A nanobody against a Tuberaceae ankyrin

Target, an ankyrin from Tuberaceae: MGRIGALKILLERPDIDVNVENQKQESPLQHLLGKGDEATLRALLQDKRVDVNRPSKNGRAPIHEAIRRNRTIILGMLMEDSRINVNSVGHGGWAPLHLAIRMRNDKAFHMALEHPDINVNAQDESGQTPLHFAVRWEVAHMLVALVKRRDVKFDLTNIFGRTAFKYAVESGQVELAQLFPPDAGRV

Starting nanobody, numbered sequentially along the chain: QVQLVESGGGLVQAGGSLRLSCAASGRTFMIHEIGWFRQAPGKERDIVAAIQVATGSPYYADSVKGRFTISRDNAKNTVYLQMNSLKPEDTAVYYCNAEHDTEDDSGSSNSWGQGTQVTVSS

Predicted structure:
Amino acid sequence: MGRIGALKILLERPDIDVNVENQKQESPLQHLLGKGDEATLRALLQDKRVDVNRPSKNGRAPIHEAIRRNRTIILGMLMEDSRINVNSVGHGGWAPLHLAIRMRNDKAFHMALEHPDINVNAQDESGQTPLHFAVRWEVAHMLVALVKRRDVKFDLTNIFGRTAFKYAVESGQVELAQLFPPDAGRV
Amino acid sequence: QVQLVESGGGLVQAGGSLRLSCAASGRTFMIHEIGWFRQAPGKERDIVAAIQVATGSPYYADSVKGRFTISRDNAKNTVYLQMNSLKPEDTAVYYCNAEHDTEDDSGSSNSWGQGTQVTVSS
Repeated sequence: MGRIGALKILLERPDIDVNVENQKQESPLQHLLGKGDEATLRALLQDKRVDVNRPSKNGRAPIHEAIRRNRTIILGMLMEDSRINVNSVGHGGWAPLHLAIRMRNDKAFHMALEHPDINVNAQDESGQTPLHFAVRWEVAHMLVALVKRRDVKFDLTNIFGRTAFKYAVESGQVELAQLFPPDAGRV
Repeated sequence: QVQLVESGGGLVQAGGSLRLSCAASGRTFMIHEIGWFRQAPGKERDIVAAIQVATGSPYYADSVKGRFTISRDNAKNTVYLQMNSLKPEDTAVYYCNAEHDTEDDSGSSNSWGQGTQVTVSS
């Protein structure tokens, strides 16, 4: 009887708390994610009582932890789950797109960008959008992907009054600035 | 932790000038931008001026353009806001903010000062 078999037997009980935290304040989902145990995590996700958005003790939602740890298969399982909040914010108000750009995680970035509920215009605590992040961290291919989105907004400013385009120009990043469409956030 | 201390506020007649200082101290992370914000009673905190640390590039809100100048002294780790031609509408608590990296590079943070009162009498 393997771990998955034992889990399935336990989950047959209607009265258990499938989100009960261990002594490290980790839910079962967060624990399996940390270990990278894809097979057991897949079995756990079949239970509708699981809170797929429950933060760990460090305040990170499962989707953020999967991106940070580069758990691509687990991230895919979470992204396909109808319960997931793909716009969960973590430290500094970072949404999943912010974190994927900062970590230069190409797979996570595209998985997030392709999700139907993704907010491509999420602003962190400094008012920075994914466009601002792509400029700040100099990730040209992610910037190109973002500017092609129909729903991207070029006029959003950070708390210091800068659009992503102005941020690129004023930071001396001429090559990145040239990737923006005409009239995009130039004011 | 980055600690910011504002100074230079006070009471001034309309048309006068004040110079605000924001001194940064404590453990220092990469600071990306430093800005001045103001909050009048019953209003939200609004951007006044900001300066990009790497380039010295300034930003000014429309309401202060031509009257206020932001500058930075890297040697003293201090940002200044020169406020000329002051109007009663400039009356507010002025706050300094620094946007900086966090220790683990998985977030950013904003450090705020405690504020300095500027009062412009008509």

All structures and outcomes here are computed from models of the binding interface, not measured.

1. Asp101Thr + Asp105Lys + Gly107Gln. In the binder's CDR3, Asp101 grazes target Trp137, Asp105 forms a salt bridge with target Arg102, and Gly107 brushes target His91 and Trp94. The variant ranks lower, so the starting design remains the reference. Gln107 gains a hydrogen bond to His91, but Lys105 holds Arg102 only by a backbone hydrogen bond. Swapping an acid for a base beside arginine may outweigh the new contact.

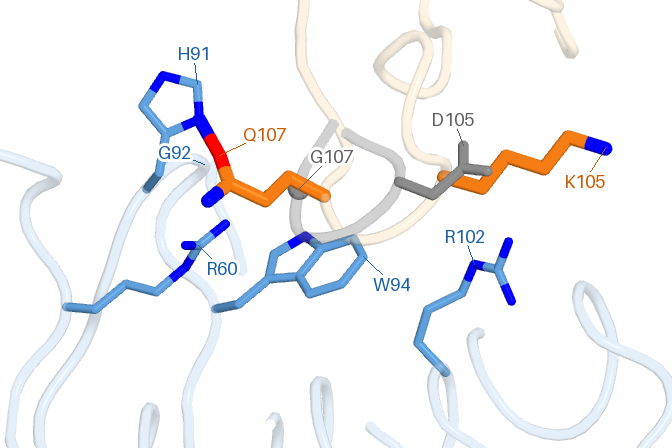
Gly107Gln and Asp105Lys near target His91, Trp94 and Arg102, with old side chains gray, new ones orange and target residues blue. Dashes in these pictures mark polar contacts in a single prediction; the text goes by what most predictions agree on, which may be fewer bonds.

2. Ser109Leu. This CDR3 serine has no persistent contact with the target. Predicted affinity increases, and the variant becomes the reference. Leucine makes no lasting contact either, so the interface does not explain the gain; an effect on loop shape is possible.

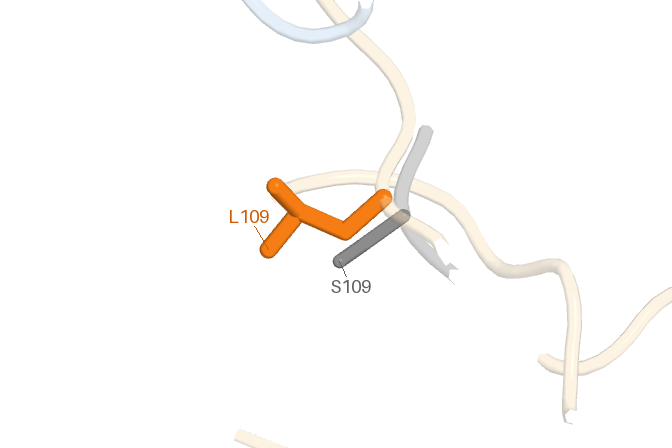
Ser109Leu, with no target residue close enough to draw.

3. His32Phe. In CDR1, His32 rests against target Arg136 and Trp137. The ranking is essentially unchanged, and histidine stays. Phenylalanine meets the same residues, suggesting that a flat ring serves here with or without polar nitrogens.

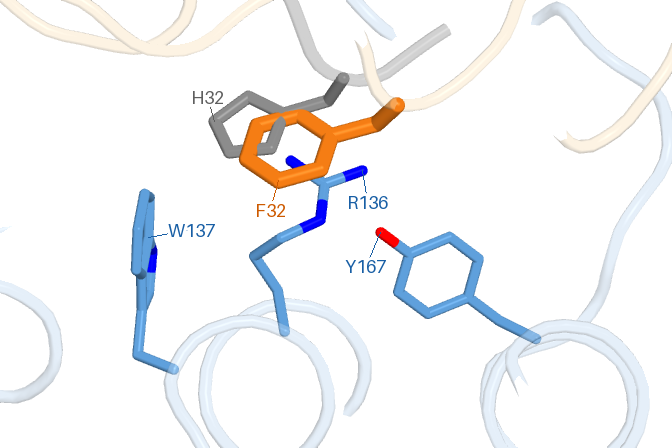
His32Phe with target Arg136, Trp137 and Tyr167.

4. Gly35Leu + Thr102Ile + Gly107Ser. Gly35 in CDR1 just reaches target Phe160, while in CDR3 Thr102 skims target His91 and Gly107 skims His91 and Trp94. A large predicted loss follows, and the variant is dropped. No reliable binding mode emerges, so there are no new contacts to inspect. Leucine may not fit where glycine left room beside Phe160.

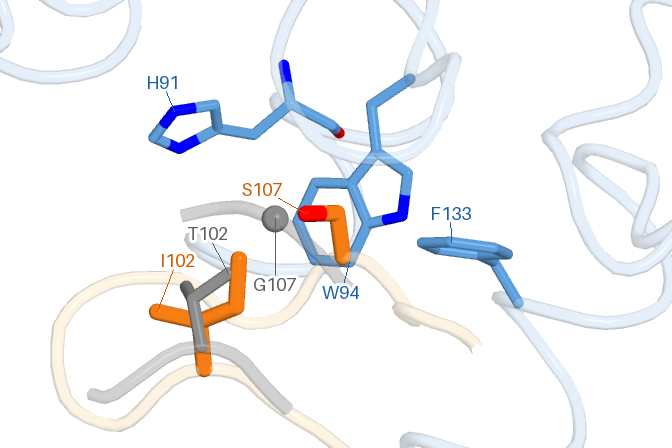
Thr102Ile and Gly107Ser, overlaid on the reference pose, near target His91 and Trp94.

5. Glu99Asp. Glu99 in CDR3 lies against target Ser126 and Phe160 and forms a salt bridge with Arg136, but sits close to the like-charged target Asp124. Predicted affinity holds level, and the reference stands. The shorter acid keeps Arg136 and Phe160 and avoids Asp124, while the Ser126 contact and binder His32's packing disappear. These effects may cancel.

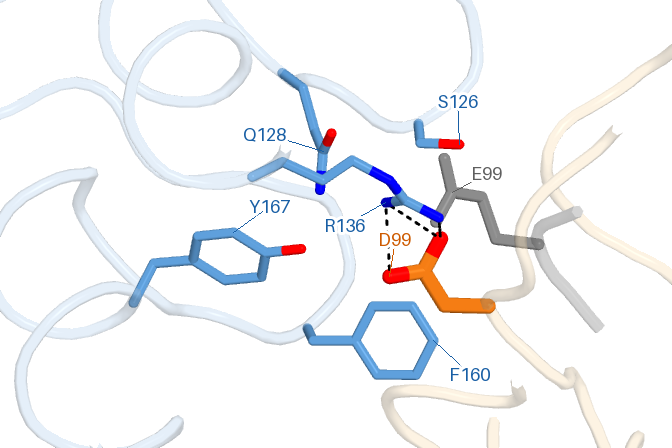
Glu99Asp with target Ser126, Arg136 and Phe160.

6. Glu33Asp + Gly35Leu + Thr102Val + Ser106Gly. In CDR1, Glu33 pairs with target Arg162 and lies against Phe160, which Gly35 also grazes. In CDR3, Thr102 brushes target His91 and Ser106 contacts target Arg68. The variant ranks far lower and is discarded, with no dependable placement on the target. It shares Gly35Leu and a hydrophobic residue at 102 with variant 4, making both suspect, though Asp33 might also fall short of Arg162.

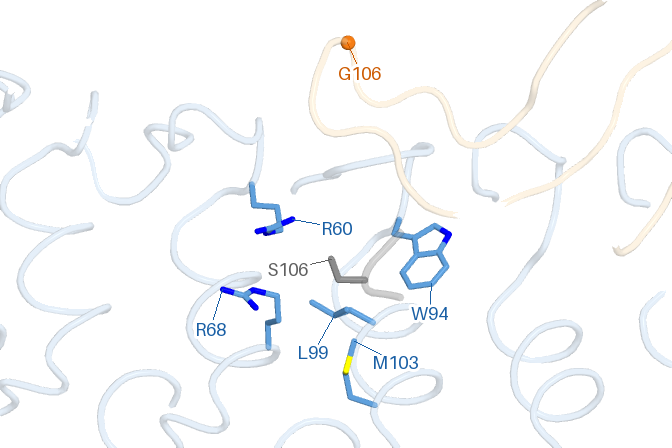
Ser106Gly, overlaid on the reference pose, near target Arg60, Arg68 and Met103.

7. His32Gln + Ala50Gln + Gln52Phe + Ser57Glu. Binder His32 leans on target Arg136 and Trp137. In CDR2, Ala50 meets target Phe160, Gln52 contacts Arg162 and Tyr167 and hydrogen-bonds to Ser171, and Ser57 touches Glu170 and makes a backbone hydrogen bond to Arg162. Predicted affinity decreases sharply, and nothing is kept. The complex is too uncertain to read, but larger residues could crowd this patch, and Glu57 would face another acid.

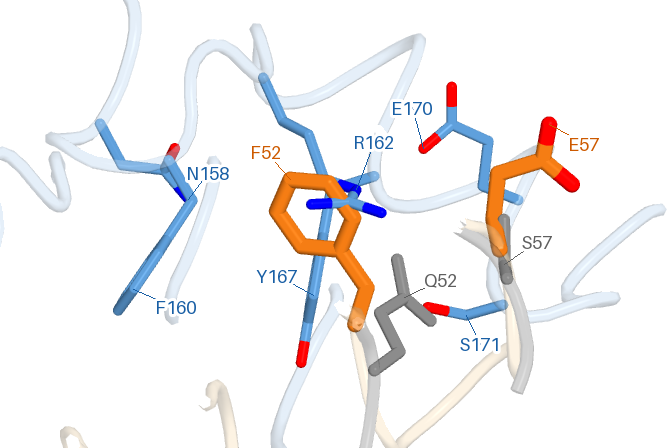
Gln52Phe and Ser57Glu, overlaid on the reference pose, near target Arg162, Tyr167, Glu170 and Ser171.

8. Pro58Arg + Asp101Ser + Ser106Arg. Pro58 in CDR2 grazes target Arg162; in CDR3, Asp101 now lies against target Trp137 and Ser106 against Arg68. The result is a large predicted loss, leaving the reference in place. Arg58 adds little, Ser101 loses hold of the target, and Arg106 reaches target Met103 but approaches Arg102. Repulsion between these arginines probably contributes.

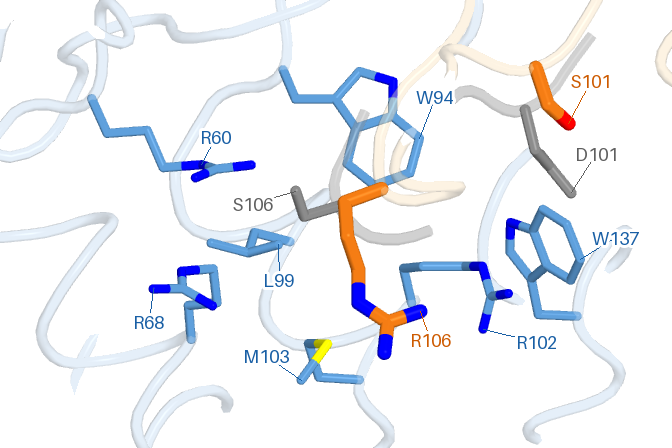
Ser106Arg and Asp101Ser with target Arg68, Arg102, Met103 and Trp137.

9. Asp101Glu + Ser106Leu + Ser108Thr. Asp101 and Ser106 contact target Trp137 and Arg68, respectively. Ser108, also in CDR3, rests on and hydrogen-bonds to target Trp94 and shares a backbone hydrogen bond with Gly92. This variant ranks higher and becomes the reference. Leu106 spreads across target Arg68, Leu99 and Met103, Glu101 makes only light contacts, and Thr108 retains just the Trp94 hydrogen bond. Hydrophobic burial at 106 is the likeliest benefit, although it is not isolated.

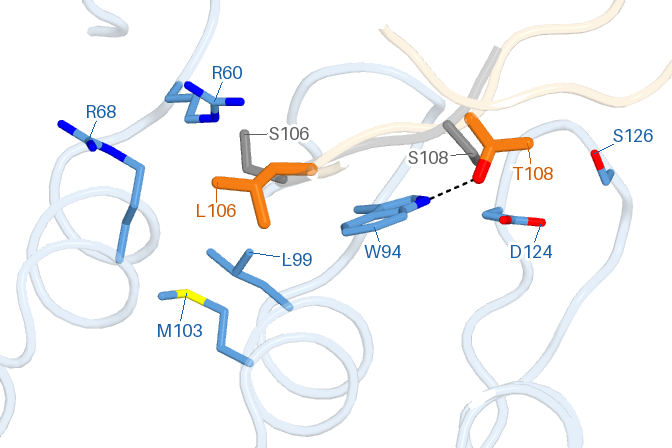
Ser106Leu and Ser108Thr with target Arg68, Trp94, Leu99 and Met103.

10. Glu33Arg + Ser57Gly + Tyr59Lys. Binder Glu33 contacts target Phe160 and pairs with Arg162, Ser57 hydrogen-bonds to Arg162 and the Glu170 backbone, and Tyr59 in CDR2 covers target Phe160 and Gly161. The variant falls far down the ranking and is set aside. It finds no convincing pose, plausibly because it reverses the charge facing Arg162 and removes an aromatic partner of Phe160.

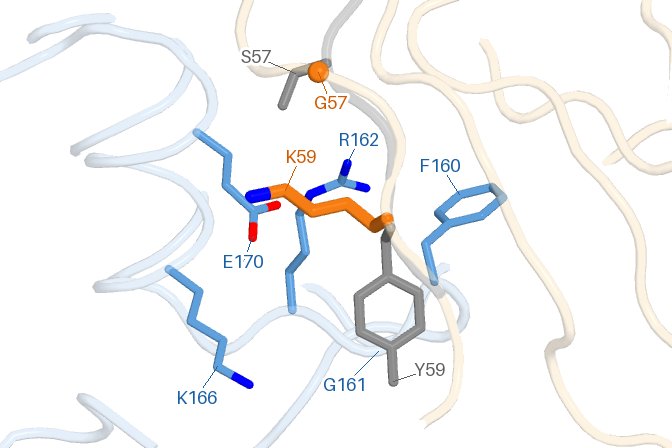
Tyr59Lys and Ser57Gly, overlaid on the reference pose, near target Phe160, Gly161, Arg162 and Glu170.

11. Asn97Asp + Glu99Phe + Gly107Trp. In CDR3, Asn97 skims target Ile159 and Phe160, Glu99 bonds to target Ser126 and Arg136, and Gly107 lightly contacts His91 and Trp94. Predicted affinity decreases steeply, so the reference stays. The model cannot place this variant with confidence. Phenylalanine cannot supply the Arg136 salt bridge, and either new ring may be too bulky.

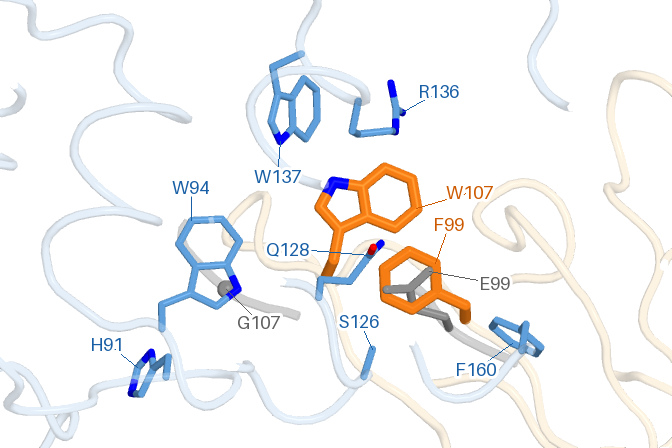
Glu99Phe and Gly107Trp with target His91, Trp94, Arg136 and Phe160.

12. Gln52Leu + Glu99Asp + Gly107Val + Asn110Ser. Binder Gln52 contacts target Arg162 and hydrogen-bonds to Ser171. Glu99 pairs with target Arg136 near Asp124, Gly107 grazes His91 and Trp94, and Asn110 in CDR3 hydrogen-bonds to Ser126. The combination gives a predicted gain and becomes the reference. Leu52 nestles among target Arg162, Tyr167, Glu170 and Ser171, and Val107 settles against His91 and Trp94. Asp99 keeps its partners while clearing Asp124, and Ser110 makes a backbone hydrogen bond to target Glu125. Binder Asp104 loses its salt bridge to target Arg60, and Leu106 leaves Arg68. Since Glu99Asp alone was neutral, better packing at 52 and 107 is a plausible explanation.

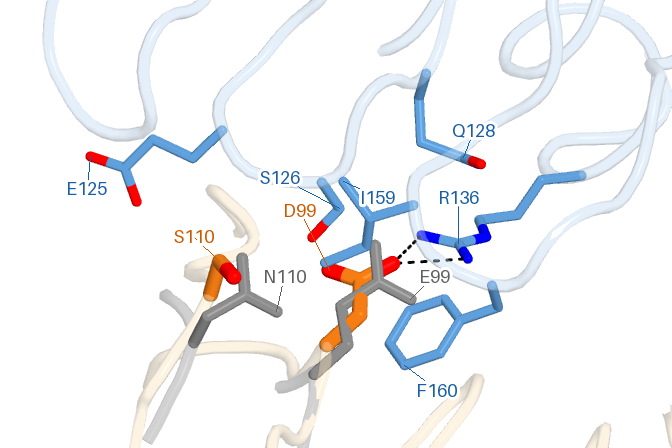
Glu99Asp and Asn110Ser with target Glu125, Ser126, Arg136 and Phe160.

13. Ile34Val + Asp99Ser + Leu106Asn + Leu109Val. Ile34 in CDR1 grazes target Phe160, and binder Asp99 bonds to Ser126 and Arg136. Leu106 now lies along target Arg102 with a backbone hydrogen bond, while Leu109 brushes Gly92, Glu125 and Ser126. The variant ranks lower and is not retained. Both valines remain peripheral, Ser99 keeps only Phe160, and Asn106 makes just glancing contacts. The lost salt bridge and weaker packing probably account for the decline.

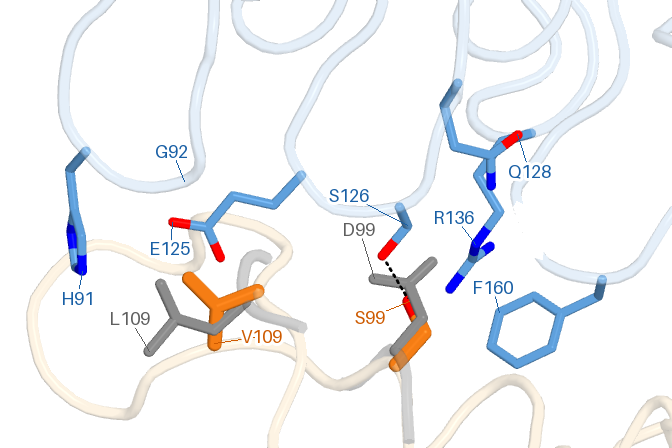
Asp99Ser and Leu109Val with target Glu125, Ser126, Arg136 and Phe160.

14. Tyr59Asp. The binder's tyrosine covers target Phe160 and Gly161. This single replacement brings a large predicted loss, and tyrosine stays. Aspartate only brushes Phe160 and Arg162, forming no salt bridge. A small charged group apparently cannot substitute for a broad ring on this nonpolar surface.

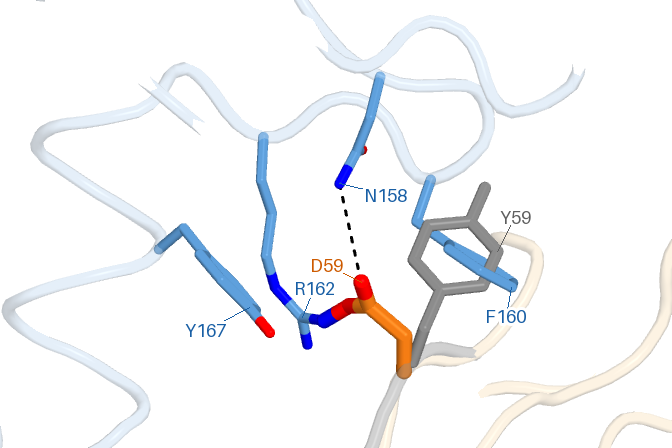
Tyr59Asp, with the old binder overlaid on the new pose, near target Phe160 and Arg162.

15. Ser57Lys + Tyr59Phe + Asp99Ile + Ser110Asp. Binder Ser57 hydrogen-bonds to target Arg162 and Glu170, Tyr59 covers Phe160 and Gly161, Asp99 bonds to Ser126 and Arg136, and Ser110 meets Glu125. The variant ranks far below the reference, which stands. Its placement is unreliable, but Ile99 would remove the salt bridge and Asp110 would put an acid beside Glu125. The conservative Tyr59Phe cannot be judged in this company.

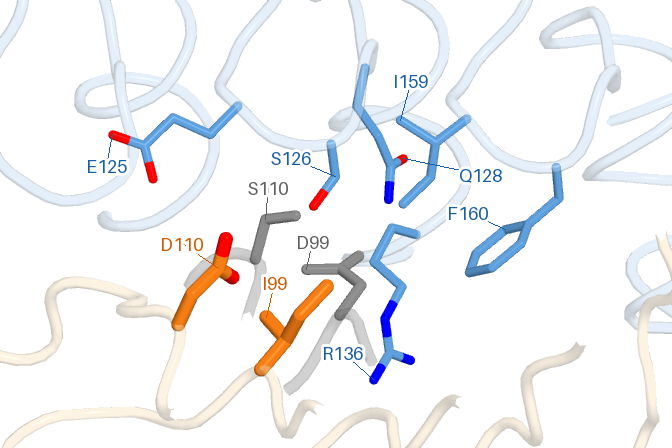
Asp99Ile and Ser110Asp with target Glu125, Ser126 and Arg136.

16. His32Phe. In the current reference, binder His32 still rests against target Arg136 and Trp137. Predicted affinity is about the same, and histidine is retained. Phenylalanine preserves both contacts, and a salt bridge appears between binder Glu101 and target Arg102 without net benefit. Either ring again seems adequate.

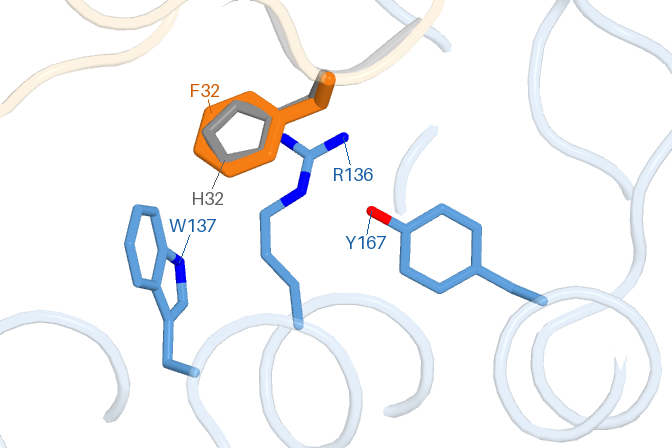
His32Phe beside target Arg136 and Trp137.

17. Ala50Lys + Leu52Val + Asp105Asn + Ser110Arg. Binder Ala50 meets target Phe160, Leu52 fills the patch around Tyr167, Asp105 now pairs with Arg60, and Ser110 contacts Glu125. Predicted affinity decreases greatly, and the variant is rejected. With no trustworthy complex, the cause is uncertain: lysine may crowd Phe160, valine shortens the reach at 52, and asparagine gives up a charge pair.

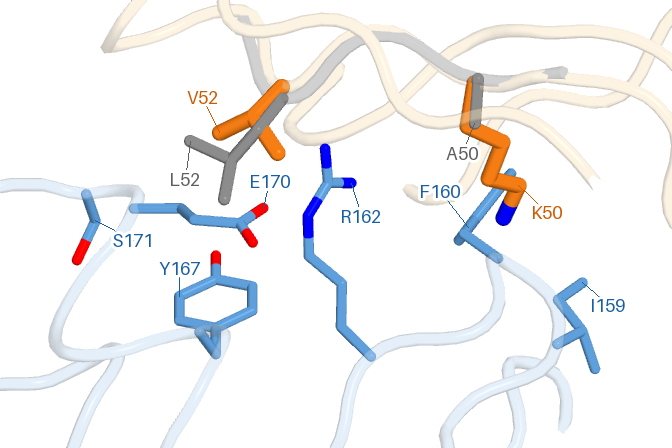
Leu52Val and Ala50Lys, overlaid on the reference pose, near target Phe160, Arg162 and Tyr167.

The best design is variant 12, which ranks far above the start and has a confidently predicted interface. It carries Gln52Leu + Glu99Asp + Asp101Glu + Ser106Leu + Gly107Val + Ser108Thr + Ser109Leu + Asn110Ser.

Final sequence: QVQLVESGGGLVQAGGSLRLSCAASGRTFMIHEIGWFRQAPGKERDIVAAILVATGSPYYADSVKGRFTISRDNAKNTVYLQMNSLKPEDTAVYYCNADHETEDDLVTLSSWGQGTQVTVSS

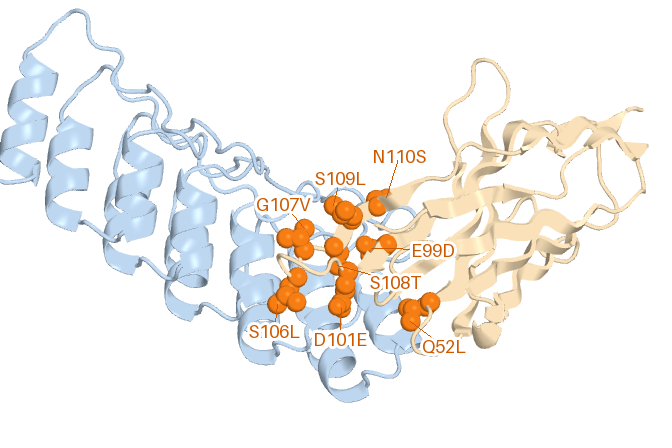
The final complex, with the target pale blue, the binder pale orange and side chains that differ from the start as orange spheres.

The predictions favor a binder that encloses target Phe160, using framework Phe37 and Ile47, small residues at 35 and 50, and above all Tyr59, whose importance a single replacement supports. Around this core they favor acids facing target arginines: binder Glu33 at Arg162, Asp or Glu99 at Arg136, and Asp105 near Arg60 and Arg102. Either His or Phe at 32 suits target Arg136 and Trp137.

Moderately sized hydrophobic residues accompany the predicted gains: Leu52 against target Tyr167, Leu106 near Arg102 and Met103, and Val107 against His91 and Trp94. These arrive in combinations, so their individual shares are unknown. Leu109 helps on its own, for reasons the contacts leave open.

The predictions disfavor aspartate at 59 and, on the less direct evidence of combined replacements, bulk at 35 or 50, removal of the acid at 99, positive charge at 33, 105 or 106, and acids at 57 or 110 facing target Glu170 and Glu125.